# Designing a minibinder against a DUF3515 family protein

The target was a DUF3515 family protein from a Streptosporangiales bacterium, possibly a single domain of it. The site centered on an exposed strand, the loop leading into it and a nearby helix. All structures and outcomes here were computed, and none was measured in an assay.

Target sequence: MCGCARTPEVSPPRPTGQAASACRALADRLPARVSDEERRETDPSSPFTAAWGDPPITVRCGVRKPAQLTPTAMLFTVDDVDWLPLPQDSDAPTRFYAVERRAYVEVVVPAEHAPASDALVDLGKAIAATIPKDPG

Starting binder, 75 residues: MKFPIKPGLTVEVRPVGSREYMVIENDEEKGTIKVTYYNEDDEVIGVIEEKNDYEYYLEIDKDGNIEYKKRPIEQ

A model of the two together, with the target as the first chain:
Amino acid sequence: MCGCARTPEVSPPRPTGQAASACRALADRLPARVSDEERRETDPSSPFTAAWGDPPITVRCGVRKPAQLTPTAMLFTVDDVDWLPLPQDSDAPTRFYAVERRAYVEVVVPAEHAPASDALVDLGKAIAATIPKDPG
Amino acid sequence: MKFPIKPGLTVEVRPVGSREYMVIENDEEKGTIKVTYYNEDDEVIGVIEEKNDYEYYLEIDKDGNIEYKKRPIEQ
């Protein structure tokens, strides 16, 4: 019934240690705009989640290692950030994980905010500045 | 899906346990796109450079395979 956009529900990850510290640093550096969309609050409020636009582009920092990150997985690198794409069959939102770093970062880009490259470029700068590499 | 490689963007593509990889540089100032192929010892094994007169992109399929492609710019 409400005609106002509802606050995006984004489940916060539960990182610990150095991953949590890196994700808090990322939260302080996240841009006000991603793909020209304005940043929004998330529900629940968390330093480990962020959202932009409607439908939202979302970030979850400190997720577990994605199962798709196998020895034969293919990565692409933009601005020193290694991305694992999680392929979709349709117009569903596209999902990417920043990998090979102290914390795994999930980015979800709705089809409405294509191309996803704009979001990864905007977010990648913040990730590279705050989450050290950890290829290990 | 298609991931555009816009002018000014440099993209590298590799498997996690890569034996060979490629680096794609779309240079806005030169107006060129340069693809450099590397072997597992980080030695250059091929270079292709052309004017960036096409739309360049990565195509990512449902199995996670990533291919570098180009198509004519629509008018």

In the starting model, the binder's second strand paired with the target's M74–V78 strand. Binder E12, R14, V16 and G17 made backbone hydrogen bonds to target T77, L75, A73 and P71, respectively. Binder F3, V11, L58, I60 and I66 gathered around target F76, while binder K6 and R14 formed salt bridges with target D118 and D82.

Each step applied substitutions to the working design, the best binder so far, and was compared with it.

## 1. F3V/I60Y

F3V/I60Y likely made a far poorer binder than the starting design, and was dropped. Binder F3 had reached from the first strand to target F76, V78, S117 and L120, while binder I60 had rested on target F76 and P85. The variant could not be placed reliably, leaving its contacts unknown. Valine may have underfilled one hydrophobic space, or tyrosine crowded the other.

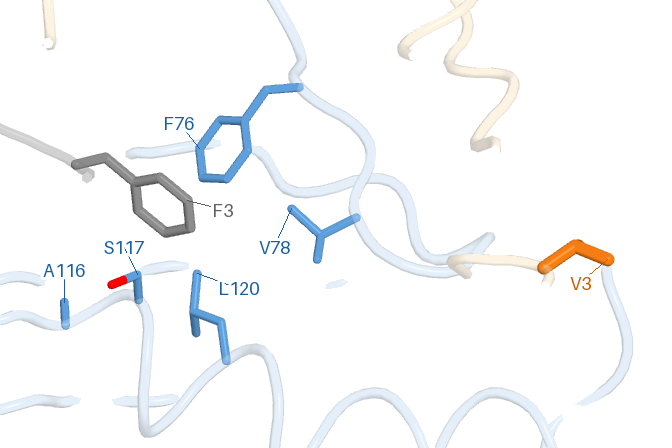
F3V laid onto the earlier design's pose near target F76, V78, S117 and L120, with the old side chain gray, the new one orange and target residues blue. Each close-up shows one of several predicted models, with close polar atoms joined by dashes; only those that persist from model to model count as bonds in the text.

## 2. M1N/P15A

With M1N/P15A, the binder was expected to bind more tightly, and this became the working design. Binder M1 had packed against target T94 and F96, whereas asparagine only brushed target P87, Q88 and T94. Binder position 15 stayed in light contact around target A73 and M74. These contacts did not explain the gain, though replacing proline may have relaxed the pairing strand.

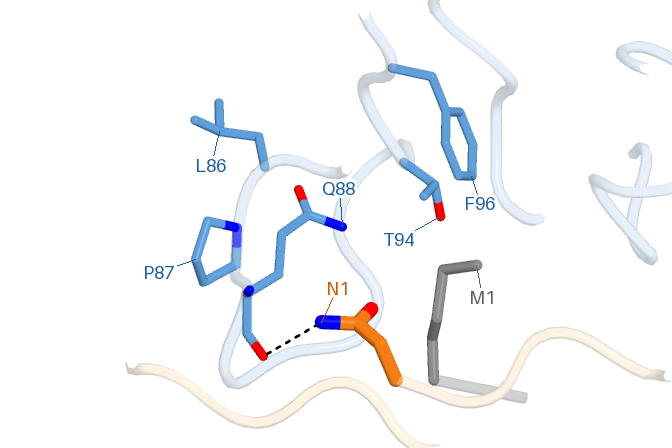
M1N near target P87, Q88, T94 and F96.

## 3. T10V/L58Y/K62Y

With T10V/L58Y/K62Y installed, the binder was predicted to be far inferior and was discarded. Binder position 10 still grazed target T77 and V78, while position 62 lost its faint contact with target P87 and D89. Binder Y58 only skimmed target F76, where leucine had packed, and binder I66 came off target L75. The larger ring may have disturbed this hydrophobic cluster, but its effect was not isolated.

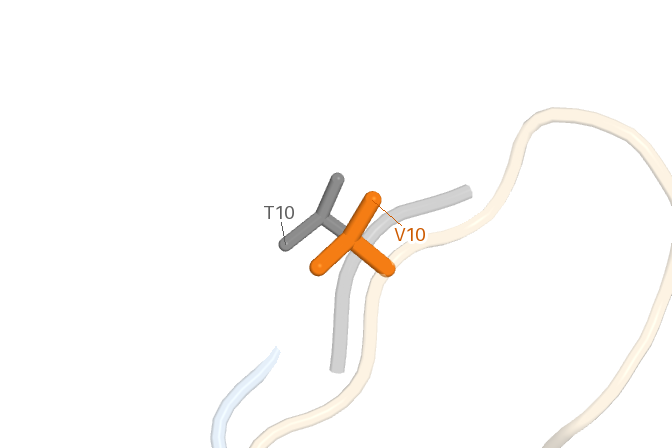
T10V, with no target residue close enough to be drawn.

## 4. N65Q/I66V

The sequence containing N65Q/I66V bound with about unchanged predicted tightness, so the working design stayed. Binder position 65 remained peripheral, near target M74. Binder I66 had covered target M74, L75, F76 and P85, while valine packed only on M74. The shorter side chain seemed tolerable, at least alongside Q65.

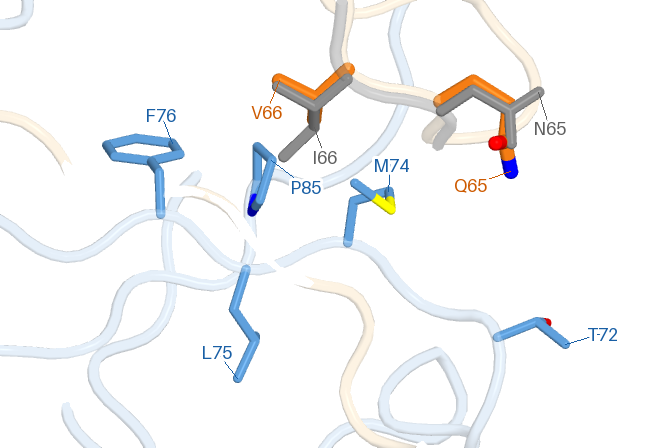
I66V and N65Q near target T72, M74, L75, F76 and P85.

## 5. N1H/F3Q/K6N

N1H/F3Q/K6N likely gave a much poorer binder and was not kept. Binder Q3 held none of phenylalanine's contacts with target F76, F96, S117 and L120. Binder H1 moved onto target D91, and binder N6 traded the salt bridge for hydrogen bonds to target S117 and D118. The whole pose shifted, taking binder L58 off target F76 and binder I60 off target P85. Replacing an aromatic anchor with a polar amide was a plausible cause.

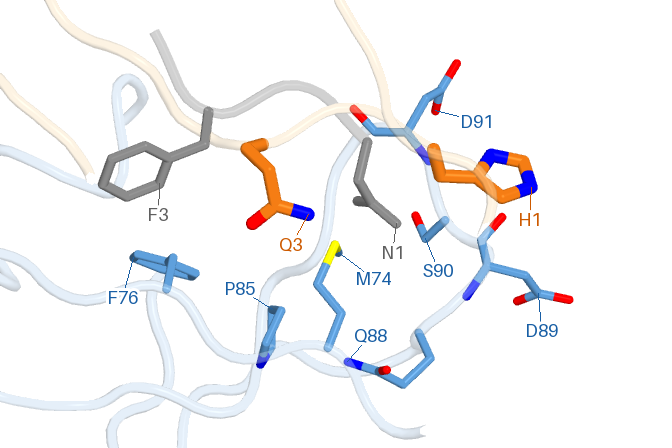
F3Q and N1H with target F76, P85, Q88 and D91.

## 6. N1E/V35T

With N1E/V35T, the binder was expected to bind far less tightly, and both were dropped. No dependable binding pose emerged. Binder N1 had made only light contacts, and binder V35 no lasting ones. Glutamate might have been repelled by the target's acidic D89 and D91, or threonine might have unsettled the binder's fold, but the contacts supported no firm explanation.

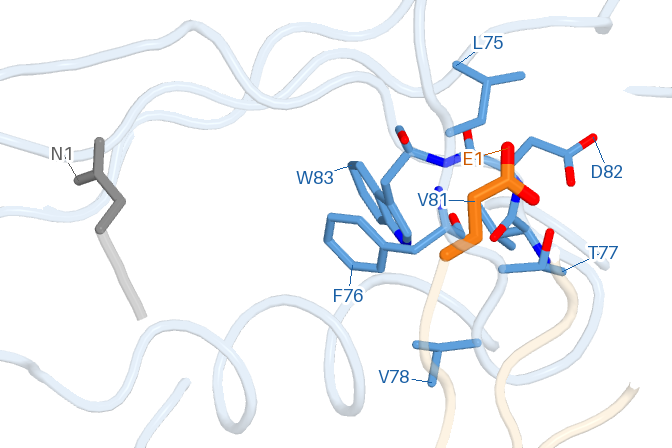
N1E laid onto the earlier design's pose, with target F76, V78, D82 and W83.

## 7. V11N/I66V

With V11N/I66V installed, the binder was predicted to be greatly inferior and was set aside. Binder V11 had packed on target F76 and V78, but the variant's placement was too uncertain to read. Since I66V had been tolerated in step 4, suspicion fell on V11N. Asparagine is polar and suits a strand less well than valine.

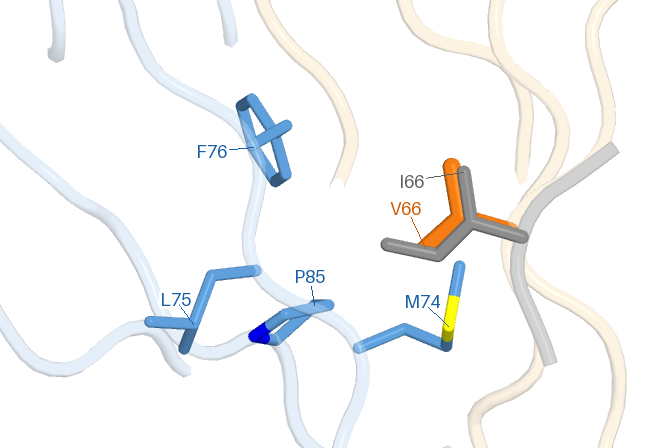
I66V near target M74, L75, F76 and P85.

## 8. E12I/D41N

The sequence containing E12I/D41N bound more tightly in the prediction and became the working design. Binder I12 kept the backbone hydrogen bond to target T77 and added side-chain packing against it. Isoleucine favors strands and can cover a threonine's methyl group, which may have helped. Binder position 41 stayed clear of the target, but both substitutions removed negative charge, so neither earned sole credit.

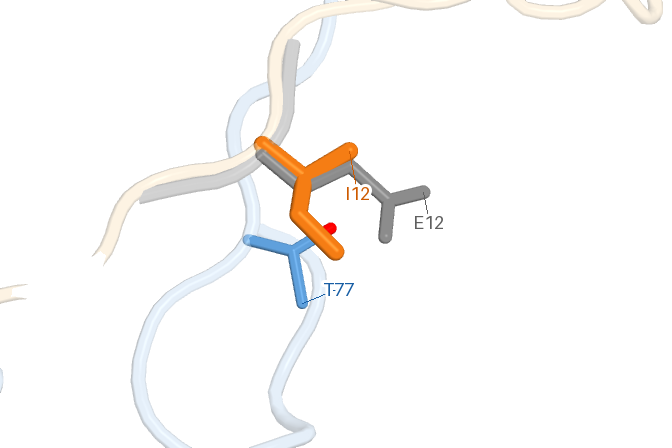
E12I beside target T77.

## 9. F3S/D63S/N65L

F3S/D63S/N65L likely made a poorer binder than the working design, which was retained. Binder S3 merely grazed target S117, abandoning phenylalanine's packing on target F76, V78 and L120. Binder V11 also left target F76. Binder L65 gained packing on target M74, and position 63 stayed marginal near target P87. The added contact apparently could not make up for the missing ring.

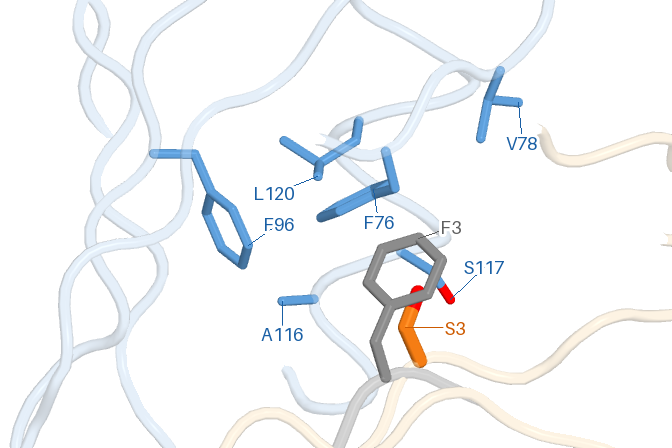
F3S with target F76, V78, F96, S117 and L120.

## 10. V11Q/V16L

With V11Q/V16L, the binder was expected to bind much less tightly, and the pair was discarded. Binder L16 kept the backbone bond to target A73 and reached target L69 and E100. Binder Q11, however, gave up valine's packing on target F76, and binder F3 lost target F76, V78 and L120. As in step 7, an amide at position 11 may have undermined the hydrophobic center.

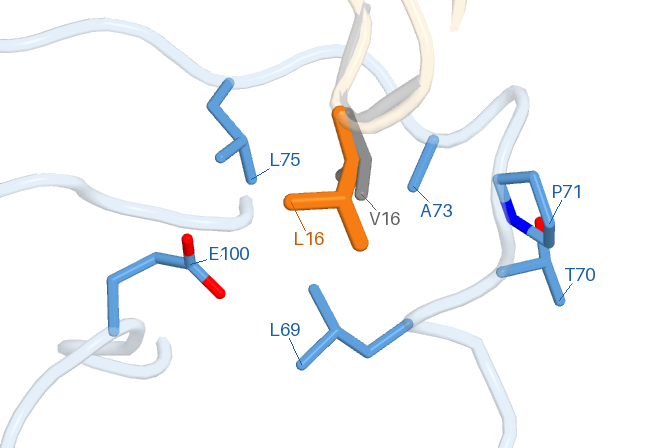
V16L among target L69, P71, A73, L75 and E100.

## 11. K6R/L58F

With K6R/L58F installed, the binder was predicted to be inferior and was not carried forward. Arginine preserved the salt bridge to target D118, and binder N1 gained packing on target Q88. Binder F58 lost leucine's contact with target F76, while binder I66 again left target L75. The resemblance to step 3 suggested that an aromatic ring fitted poorly at position 58.

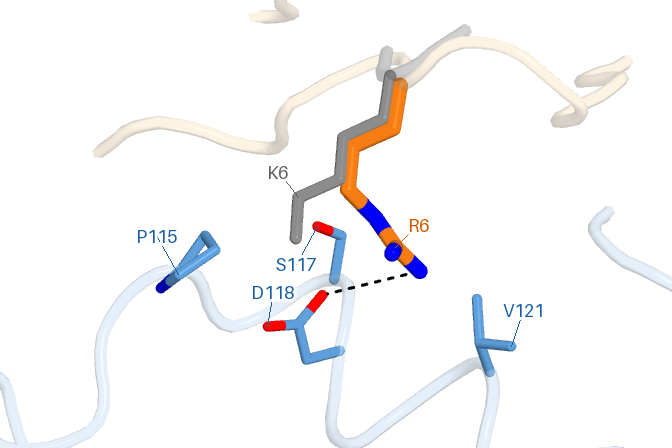
K6R near target P115, S117, D118 and V121.

## 12. V11T/I66V

The sequence containing V11T/I66V was modelled as binding more loosely, so the working design stood. Binder T11 exchanged packing on target F76 for a hydrogen bond to the backbone of target T77. Binder V66 kept target M74 but lost L75 and P85. The setback was smaller than with V11N/I66V on an earlier working design, perhaps because threonine retains valine's branched shape.

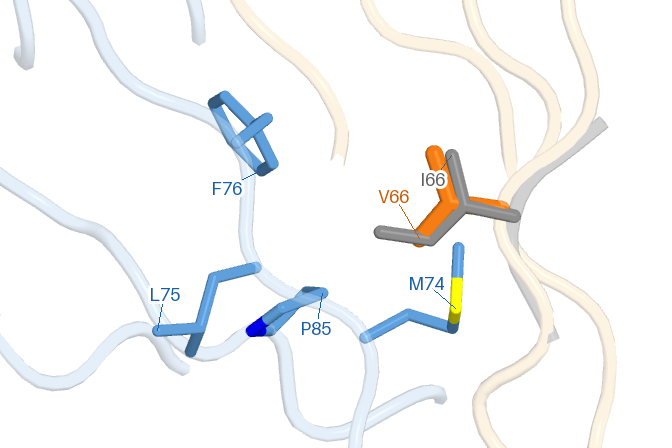
I66V beside target M74, L75, F76 and P85.

## 13. P4N/V13N/V16K

P4N/V13N/V16K likely produced a far poorer binder and was dropped. Binder N4 added a hydrogen bond to target S117, and binder N13 lost a slight contact with target F76. Binder K16 formed a salt bridge with target E100 but no longer packed on target T70, P71 or A73. Binder G17 also lost its backbone bond to target P71. The new polar contacts may have come at the expense of the strand pairing.

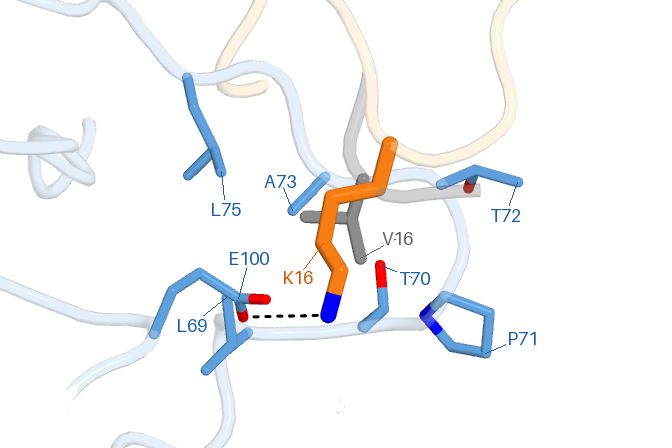
V16K near target P71, T72, A73, L75 and E100.

## 14. K6S/L58A/D61Y

With K6S/L58A/D61Y, the binder was expected to bind far less tightly, and none was kept. Binder S6 lost the salt bridge to target D118, while position 61 still only brushed target P87. Binder A58 no longer reached target F76, and binder I66 once more left target L75. Smaller and larger replacements for L58 had now lost the same contacts, suggesting a close fit for leucine.

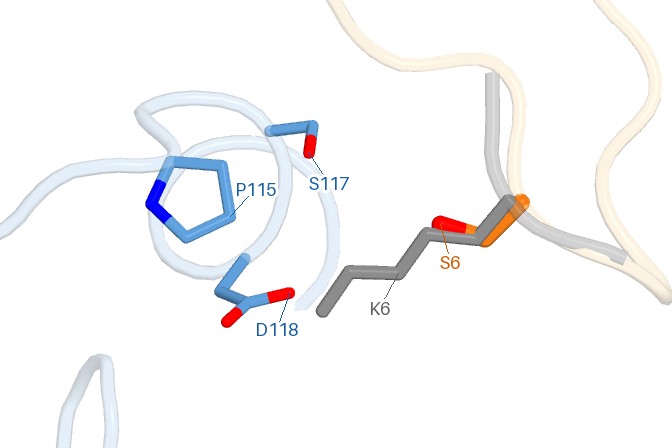
K6S near target P115, S117 and D118.

## 15. N1L/K6R/I66L

With N1L/K6R/I66L installed, the binder was predicted to be inferior and was set aside. Binder L1 replaced a hydrogen bond to target T94 with packing on target T94 and F96, much like the original methionine. Binder R6 kept the salt bridge. Binder L66 held target M74 but traded L75 and P85 for F76. The contacts did not single out a cause.

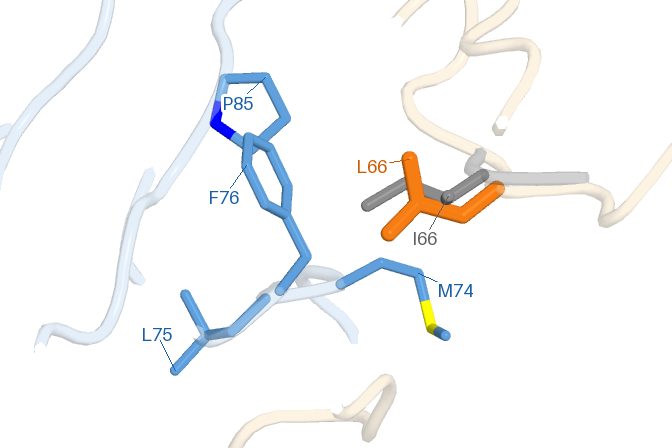
I66L against target M74, L75, F76 and P85.

## 16. P4Y/K6P/R71E

The sequence containing P4Y/K6P/R71E bound more tightly in the model and became the working design. Binder Y4 touched target P115 more lightly than proline had, binder P6 gave up the salt bridge to target D118, and binder position 71 stayed off the interface. Elsewhere, binder F3 exchanged target V78 for A116, and binder N1 and I60 gained packing on target P87. Proline may have stiffened the loop and reseated the first strand, although no substitution was tested alone.

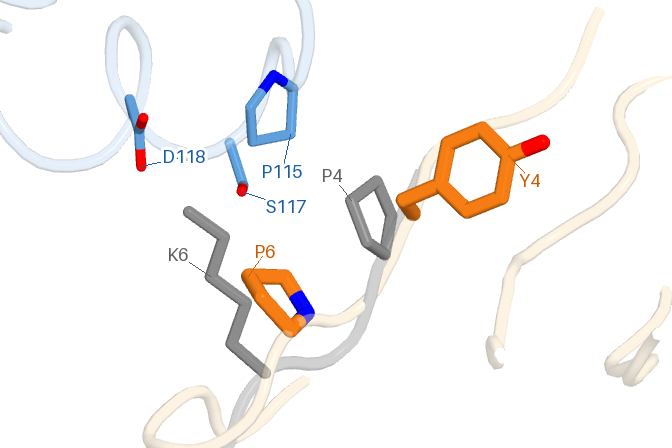
P4Y and K6P near target P115, S117 and D118.

## 17. A15G/V16W

A15G/V16W likely made a poorer binder, and the working design was retained. Binder W16 kept valine's contacts, added packing on target L69, T70 and E100, and hydrogen-bonded to E100. Binder G15 lost a light contact with target T72. The broader interface did not explain the decline, which might have reflected glycine's flexibility or strain from the bulky ring.

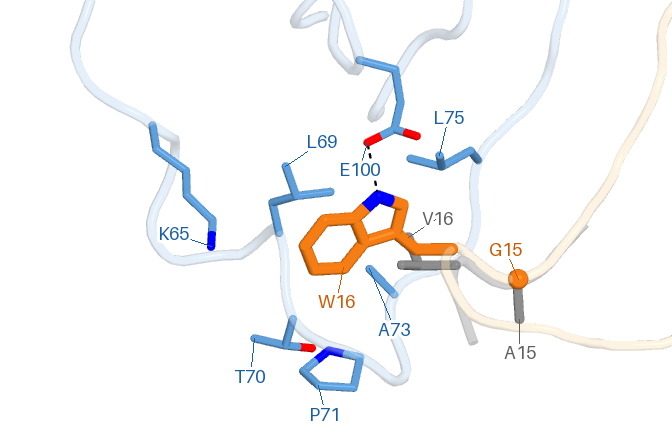
V16W and A15G near target L69, T70, P71, A73, L75 and E100.

## The final design

The best design came from step 16 and carried M1N/P4Y/K6P/E12I/P15A/D41N/R71E. It was predicted to bind far better than the start, with a confidently modelled interface.

Final sequence: NKFYIPPGLTVIVRAVGSREYMVIENDEEKGTIKVTYYNENDEVIGVIEEKNDYEYYLEIDKDGNIEYKKEPIEQ

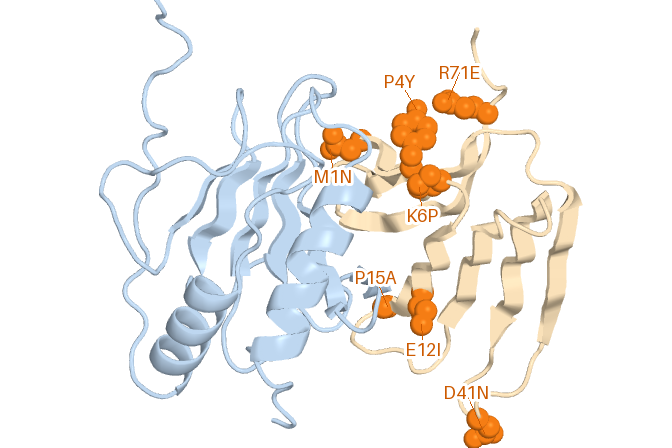
The whole final complex, with the target pale blue, the binder pale orange and side chains that differ from the start as orange spheres.

## What this target wants from a binder

The predictions favored a strand paired along target P71–T77 through the backbones of binder I12, R14, V16 and G17. Along it, they favored a branched hydrophobe at position 12 against target T77 and a compact valine at 16. Binder R14, which bridged to target D82, was never varied.

They also favored nonpolar cover around target F76: an aromatic at binder position 3 reaching toward target L120, valine at 11 and leucine at 58. Binder I60 and I66 extended this patch to target P85, with valine tolerated at 66 in one pairing. Asparagine at binder position 1 suited the target's P87–Q88 loop, and the salt bridge to target D118 appeared dispensable.

The predictions argued against small or polar residues at binder position 3, polar residues at 11, aromatics or alanine at 58, and longer side chains at 16. Every step combined substitutions, so these preferences remained inferences. Extra contacts at the rim did not rescue predicted binding in variants that had lost packing on target F76 or part of the strand pairing.